Mutations in a minibinder designed against an Aspergillus cyanovirin-N domain-containing protein

Target sequence: MEKRCREISIHEAPRDDYRGSLYAFVDTICTNDPKNDPNHHKNASGKDRHKPKERSSTVNLDRCLGWDKNNGGLIKEIDGHATYYGLCWGCHYKRGTKDGENNLSCWCKHGKGEKVQDPATKKLGIMTQFDLGPLLKVFPSGSVGCSHWDYS

Starting binder sequence: DLERLFAEDEEADDLFFEARRRFKAAYYASGGDMAGNPELRRLHREVLRHANRVMDVMDELNAA

This is the structural model for those sequences.
């Protein structure tokens, strides 16, 4: 949940270089839930027993985000690989957005007959927006993952 | 001609999604063991082949 996170950003990185495609990763700094984090009390002192702690996480969006050929845009999809196959690119986080707003933007391949160019890459596509809030889950440990995952 | 390229783009999309459907079905049925499953790797290579074709058609449309 983005309410527990003070830092949310996106970076792109190659992993298996398919025609120069880049994975999009969401980087987060989120607080744990001290009551439900089994590792919260590993500190030998006792001073931090009740104080929330921060944790950094990186999530590959391809694990939970796909490309919908019917609309030419992003959809929530288990292992949808929206970026690996080059169907979506140039993903970024919109600064200052809130939960329930479309805070992810990517260029995606558009459907038949439309020629709209991404000015940065000259690739044909459409700027597509999506709400990251229901896509991601913050676990009790403060780690972040796809919302369909059952564990931390 | 642009009209022909748009038709090729539509066909390329359809073939890619069919290949991807087959691969994902096999991936989940096998528990995702890419290293131990040659058929799963073959299906993934087919997805990449069709994805490459989609990208080739996009490059041609961009150059037109």
């Amino acid at each position: 949940m983005e309410k527990r996170c003070r830092e949310i950003s996106i970076h792109e990185a190659p992993r298996d270089d398919y025609r120069g495609s880049l994975y999009a990763f969401v980087d987060t700094i989120c607080t744990n839930d001290p009551k439900n984090d089994p590792n919260h009390h590993k500190n030998a002192s006792g001073k931090d027993r009740h104080k929330p702690k921060e944790r950094s996480s990186t999530v590959n969006l391809d694990r939970c985000l796909g490309w919908d050929k019917n609309n030419g845009g992003l959809i929530k999809e288990i292992d949808g690989h929206a970026t690996y196959y080059g169907l979506c690119w140039g993903c970024h986080y919109k600064r200052g957005t809130k939960d329930g707003e479309n805070n992810l933007s990517c260029w995606c391949k558009h459907g038949k007959g439309e020629k709209v160019q991404d000015p940065a890459t000259k690739k044909l596509g459409i700027m597509t927006q999506f709400d990251l809030g229901p896509l991601l889950k913050v676990f009790p440990s403060g780690s972040v993952g796809c919302s369909h995952w059952d564990y931390s | 001609d642009l009209e022909r390229l748009f038709a090729e783009d539509e066909e390329a999309d359809d073939l890619f999604f069919e290949a991807r459907r087959r691969f994902k079905a096999a991936y989940y049925a096998s528990g995702g063991d890419m290293a131990g499953n040659p058929e799963l790797r073959r299906l993934h290579r087919e997805v990449l082949r069709h994805a490459n074709r989609v990208m080739d058609v996009m490059d041609e449309l961009n150059a037109a």

The binder's two helices meet a site made mostly of loops. The first helix faces target W67, K69, E77 to G80, L87 and K109; the second faces target Y18, R19, Y84, Y85 and K109. All structures and effects described here are computed, and no binding was measured. Each variant mutates the binder and is compared with the baseline, the best design so far.

(1) E10D+Y28R. Binder E10 has no steady contact, while Y28 lies against target I78 and hydrogen-bonds to its backbone and to D79. The variant is predicted to weaken binding. Its placement is uncertain, but losing the ring beside target I78 may contribute.

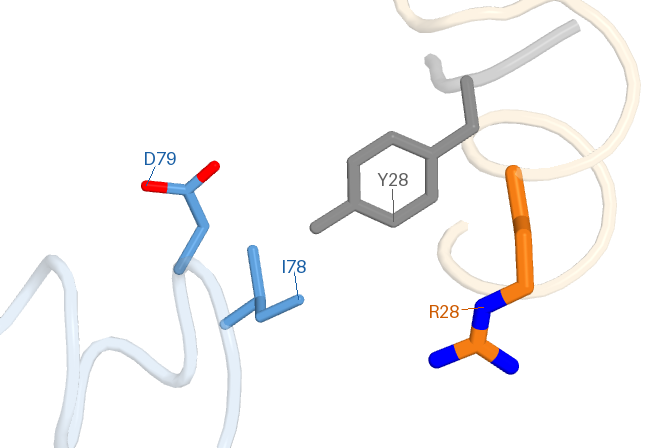
Y28R near target I78 and D79, with the old side chain gray, the new one orange and target residues blue. Throughout, dashed lines are the polar contacts of just the one model drawn; the text counts only contacts that most of the models share.

(2) F17R+D56R. Binder F17 rests on target W67 and K69, and D56 forms a salt bridge with target R19. The pair is predicted to be harmful. No reliable pose emerges, though both arginines could be repelled by the positive target residues nearby.

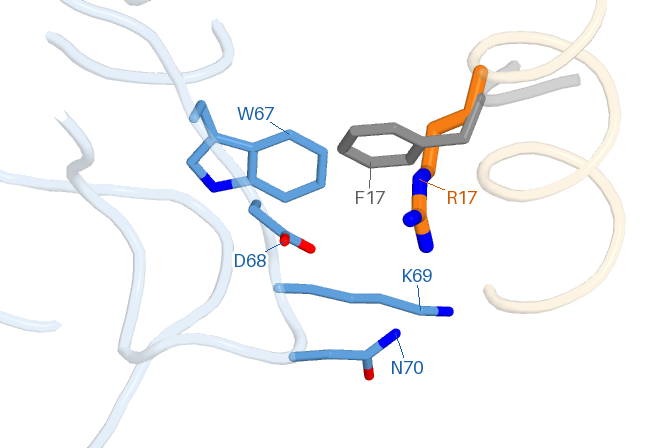
F17R beside target W67 and K69.

(3) A51F+D56M. Binder A51 sits against target Y85, and D56 pairs with target R19. These mutations are expected to reduce affinity. The binding mode is unresolved, so neither can be singled out.

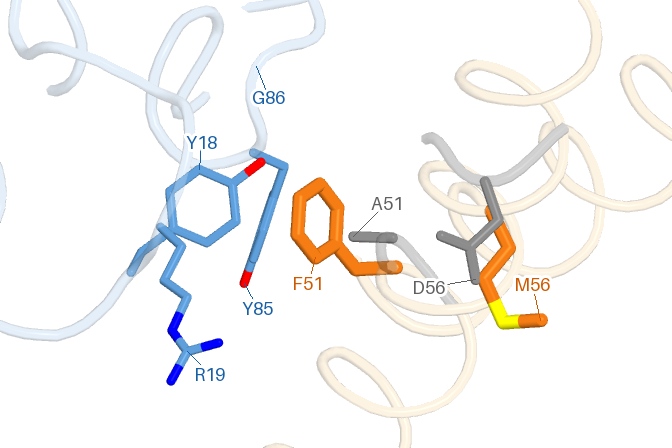
A51F+D56M with target Y18, R19, Y85 and G86.

(4) D13S+N52E+N62D. Binder D13 pairs with target K109, N52 hydrogen-bonds to target Y18 and R19, and N62 grazes target Q117 and K122 to L124. The combination is predicted to diminish binding. Docking is uncertain; one possible cost is that serine cannot keep the salt bridge.

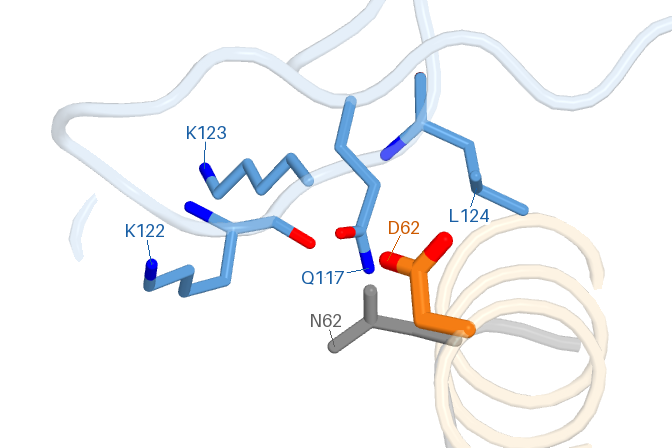
N62D near target Q117 and K122 to L124, overlaid on the baseline pose.

(5) D9G+V54F. Both original residues meet target K109, D9 by charge and V54 by packing. The variant is predicted to be very damaging. It has no dependable pose, but glycine removes the charge and may loosen the helix, while phenylalanine may crowd the lysine.

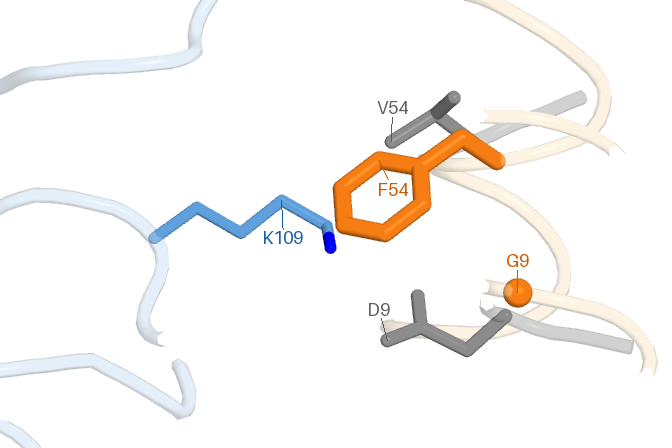
D9G+V54F around target K109, overlaid on the baseline pose.

(6) F17V+A51R. Binder F17 covers target W67 and K69, and A51 touches target Y85. This pair is predicted to strengthen binding and becomes the baseline. V17 still contacts target K69. R51 lies against target Y85 and hydrogen-bonds to its backbone, which may outweigh its proximity to the like-charged target R19. Binder R20 gains contacts with target D79 and Y85, while Y28 loses its bond to target I78.

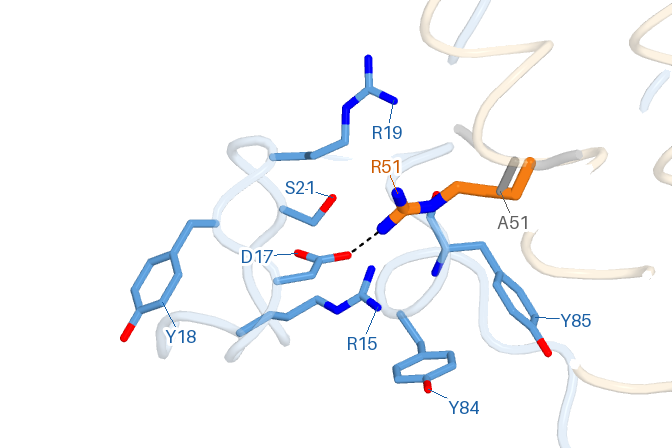
A51R among target Y18, R19, Y84 and Y85.

(7) F16W+N52W+A64D. Binder F16 nestles against target W67, Y85 and L87; N52 now only brushes target R19, as A64 does target K115. A large drop in affinity is expected. The complex is poorly defined, and either tryptophan could be too bulky.

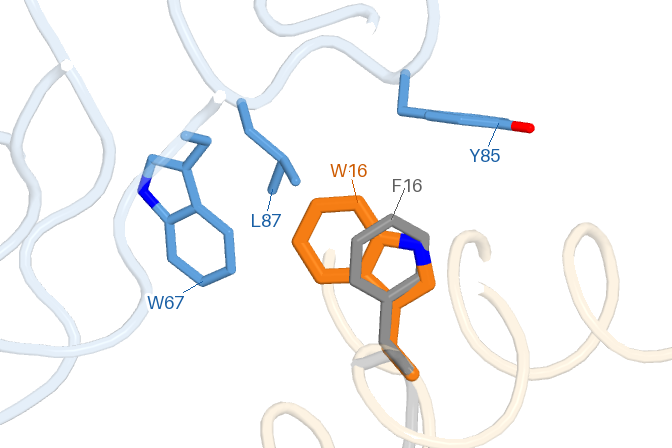
F16W with target W67, Y85 and L87, overlaid on the baseline pose.

(8) D9E+R51V+M58D. Binder D9 pairs with target K109, R51 bonds to the target Y85 backbone, and M58 lies on target W89 and K109. The set is predicted to weaken binding. E9 keeps its salt bridge, E9 and D58 both pair with target K115, and V51 touches target Y18, Y85 and L87. These gains apparently fail to offset the losses, which include the hydrogen bonds from binder R51 and H44 to target Y85.

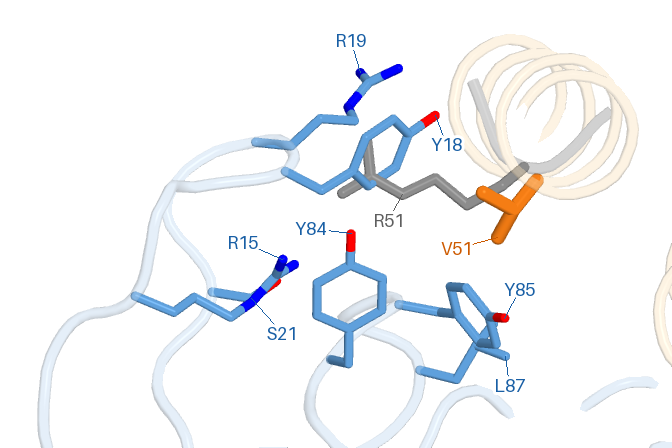
R51V among target Y18, R19, Y85 and L87.

(9) D14E+R20H+M58W. Binder D14 pairs with target K69, R20 bonds to the target D79 and G80 backbone, and M58 contacts target W89 and K109. Together the mutations are predicted to diminish binding sharply. No trustworthy pose results; histidine may be too short to replace the arginine.

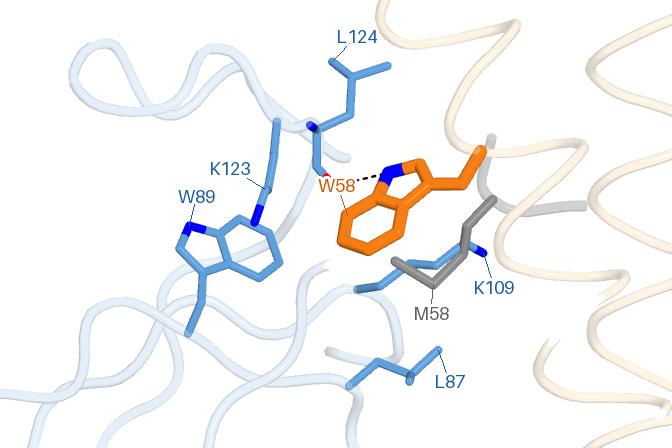
M58W near target W89, K109 and L124.

(10) D13Y+Y28T. Binder D13 touches target W67 and K69 and pairs with K109, while Y28 hydrogen-bonds to target D79. The variant is predicted to be very harmful. Its position is unsettled, but tyrosine lacks the charge and threonine probably lacks the reach.

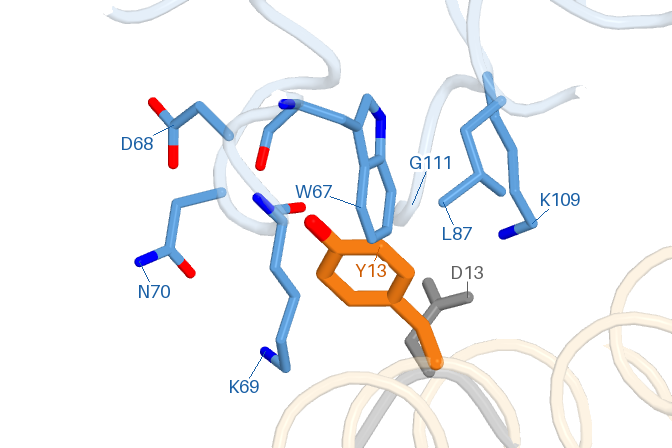
D13Y near target W67, K69 and K109, overlaid on the baseline pose.

(11) E10P+L61M. In this baseline, binder E10 pairs with target K112, and L61 touches target L124 and bonds through its backbone to target K115. Affinity is expected to fall steeply. The pose is unreliable; proline removes a charge and probably distorts the first helix.

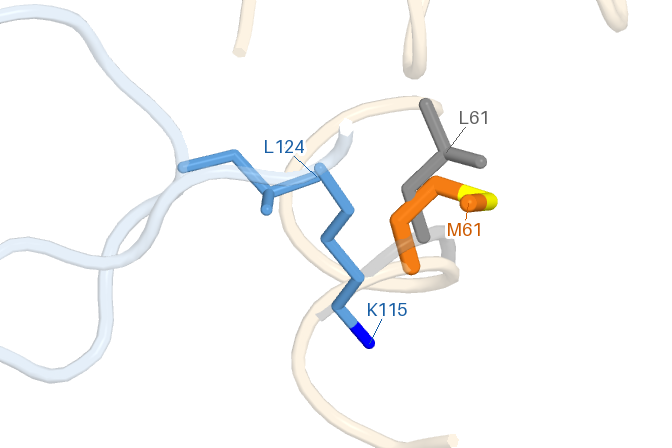
L61M with target K115 and L124, overlaid on the baseline pose.

(12) N52D+V54Q+D56E. Binder N52 skims target R19, V54 rests on target K109, and D56 pairs with target R19. The variant is predicted to boost binding and is carried forward. Q54 stays against target K109, but neither D52 nor E56 holds a steady contact, so the old salt bridge seems dispensable. Binder R51 no longer sits close to target R19, and F6 and M58 gain packing on target E114 and L124, respectively. The mutated residues' own contacts do not explain the gain.

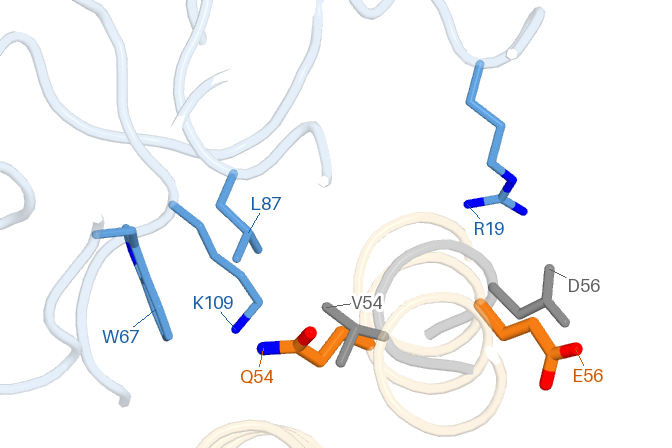
V54Q+D56E with target R19 and K109.

(13) K24H+L48Y+M58D. Binder K24 pairs with target E77 and bonds to the I78 backbone, L48 meets target Y85, and M58 lies on target K109 and L124. The trio is predicted to be severely damaging. Placement is doubtful, and lost charge, added bulk or lost nonpolar contact could each contribute.

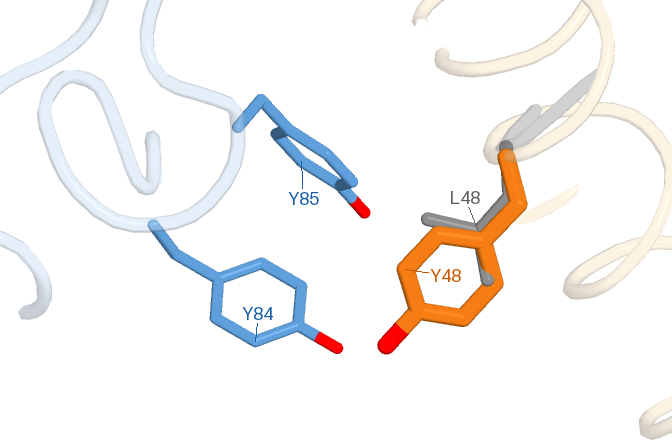
L48Y beside target Y84 and Y85, overlaid on the baseline pose.

(14) K24R+M58W. Binder K24 engages target E77 and I78, and M58 sits against target K109 and L124. These mutations are predicted to weaken binding greatly. R24 keeps the lysine's partners and adds the target D79 backbone, while W58 adds a bond to the target L124 backbone. However, the binder shifts, with F6 leaving target G113 and E114 and R20 losing its bond to target D79. The large ring may be displacing it.

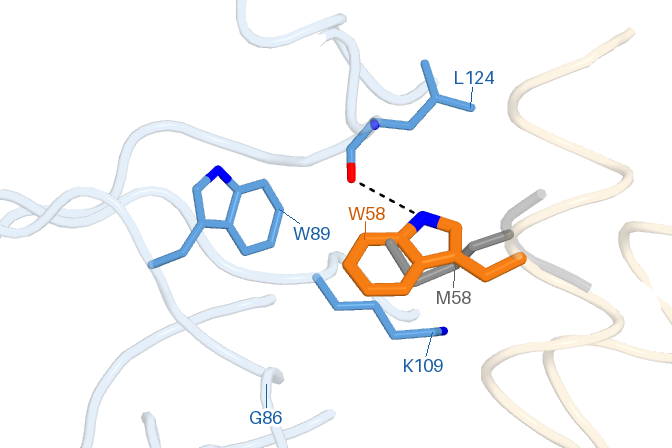
M58W with target W89, K109 and L124.

(15) K24R+M55I. Binder K24 again starts on target E77 and I78, while M55 makes only glancing contact with target Y85 to L87. The pair is predicted to be advantageous and becomes the baseline. R24 bonds to the target I78 and D79 backbone, without the E77 salt bridge, and I55 rests on target R19. Binder R51 adds contacts with target Y18, G86 and L87, perhaps outweighing some packing lost elsewhere. Since K24R is shared, M58W is the likelier liability in variant 14.

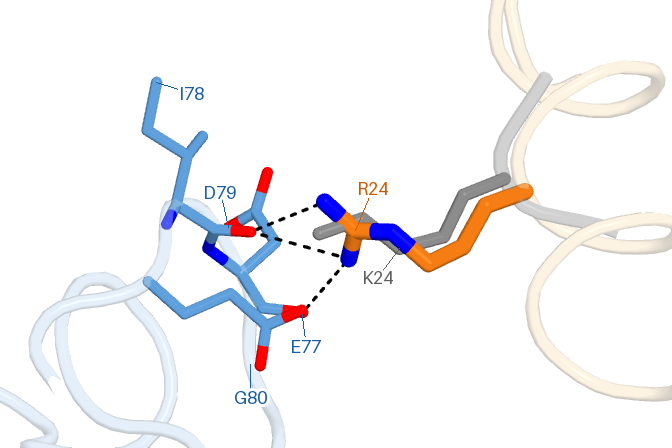
K24R alongside target E77 to G80.

(16) D13T+H44V+R51T. Binder D13 contacts target W67 and K109, H44 touches target Y84 and bonds to Y85, and R51 spans target Y18 and Y85 to L87. The variant is expected to reduce affinity substantially. No firm pose is found; the short replacements probably cannot maintain these polar contacts.

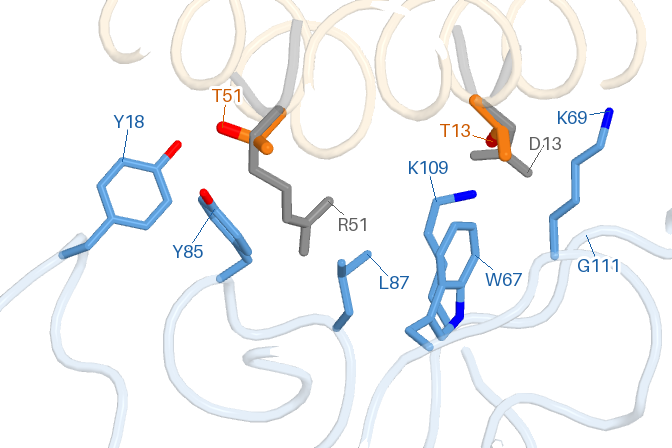
R51T+D13T near target Y18, W67, Y85 and K109, overlaid on the baseline pose.

(17) F6Q+D13T. Binder F6 lies over target G113 and E114, and D13 touches target W67 and pairs with K109. This pair is predicted to be highly damaging. The binder adopts a different pose, with Q6 on target K42 and T13 just reaching target R55, suggesting that one or both original residues help fix its position.

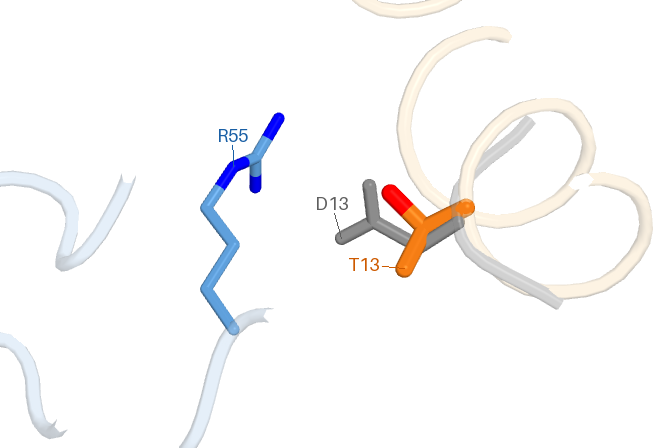
D13T near target R55, with the baseline binder overlaid on the new pose.

(18) Y28F+M58S+L61R. Binder Y28 bonds to target D79, M58 contacts target K109 and L124, and the L61 backbone bonds to target K115. Binding is predicted to diminish markedly. The arrangement is uncertain, but phenylalanine lacks the bonding hydroxyl and serine offers little nonpolar surface.

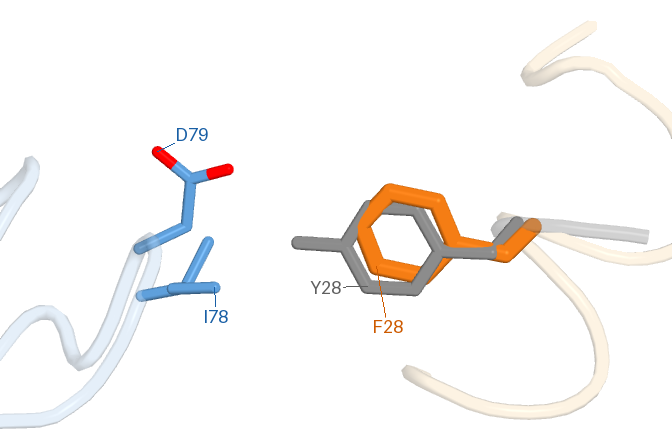
Y28F beside target I78 and D79, overlaid on the baseline pose.

(19) L2I+V17I+Y28E. Binder L2 and V17 lightly touch target K115 and W67, respectively, and Y28 bonds to target D79. The variant is predicted to be strongly harmful. It cannot be placed reliably, though glutamate could be repelled by target D79.

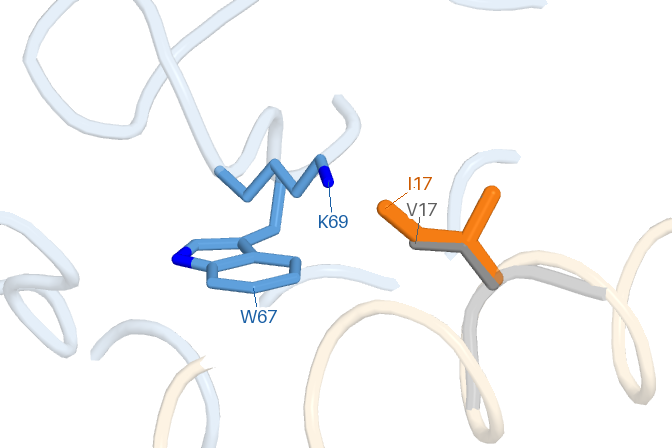
V17I near target W67 and K69, overlaid on the baseline pose.

The best design is variant 15, which carries F17V+K24R+A51R+N52D+V54Q+M55I+D56E. It has a confidently modelled interface and is predicted to bind far better than the starting design.

Final binder sequence: DLERLFAEDEEADDLFVEARRRFRAAYYASGGDMAGNPELRRLHREVLRHRDRQIEVMDELNAA

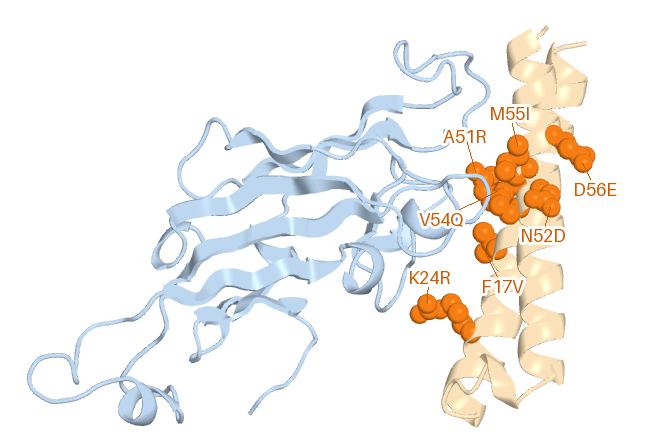
The final complex, with the target pale blue, the binder pale orange and the mutated side chains as orange spheres.

No mutation was tested alone, so preferences at single positions are inferences. The predictions favor surrounding target Y85 with binder F16, V47 and L48 for packing, H44 for a hydrogen bond, and arginine at 51 to reach the backbone. They favor acids at binder 9, 13 and 14 facing target K109 and K69, with arginines at 20 and 24 and tyrosine at 28 bonding along target E77 to G80. In the final model, binder D52 also bonds to target Y18 and pairs with R19, while F6, Q54, I55 and M58 supply packing at the edges.

Every variant replacing binder D13, Y28 or M58 fares worse. The predictions also argue against added aromatic bulk at binder 16, 48, 51, 52, 54 and 58, shortening R51, and glycine or proline in the first helix. New local contacts appear to be of little value when they cost the binder its established pose.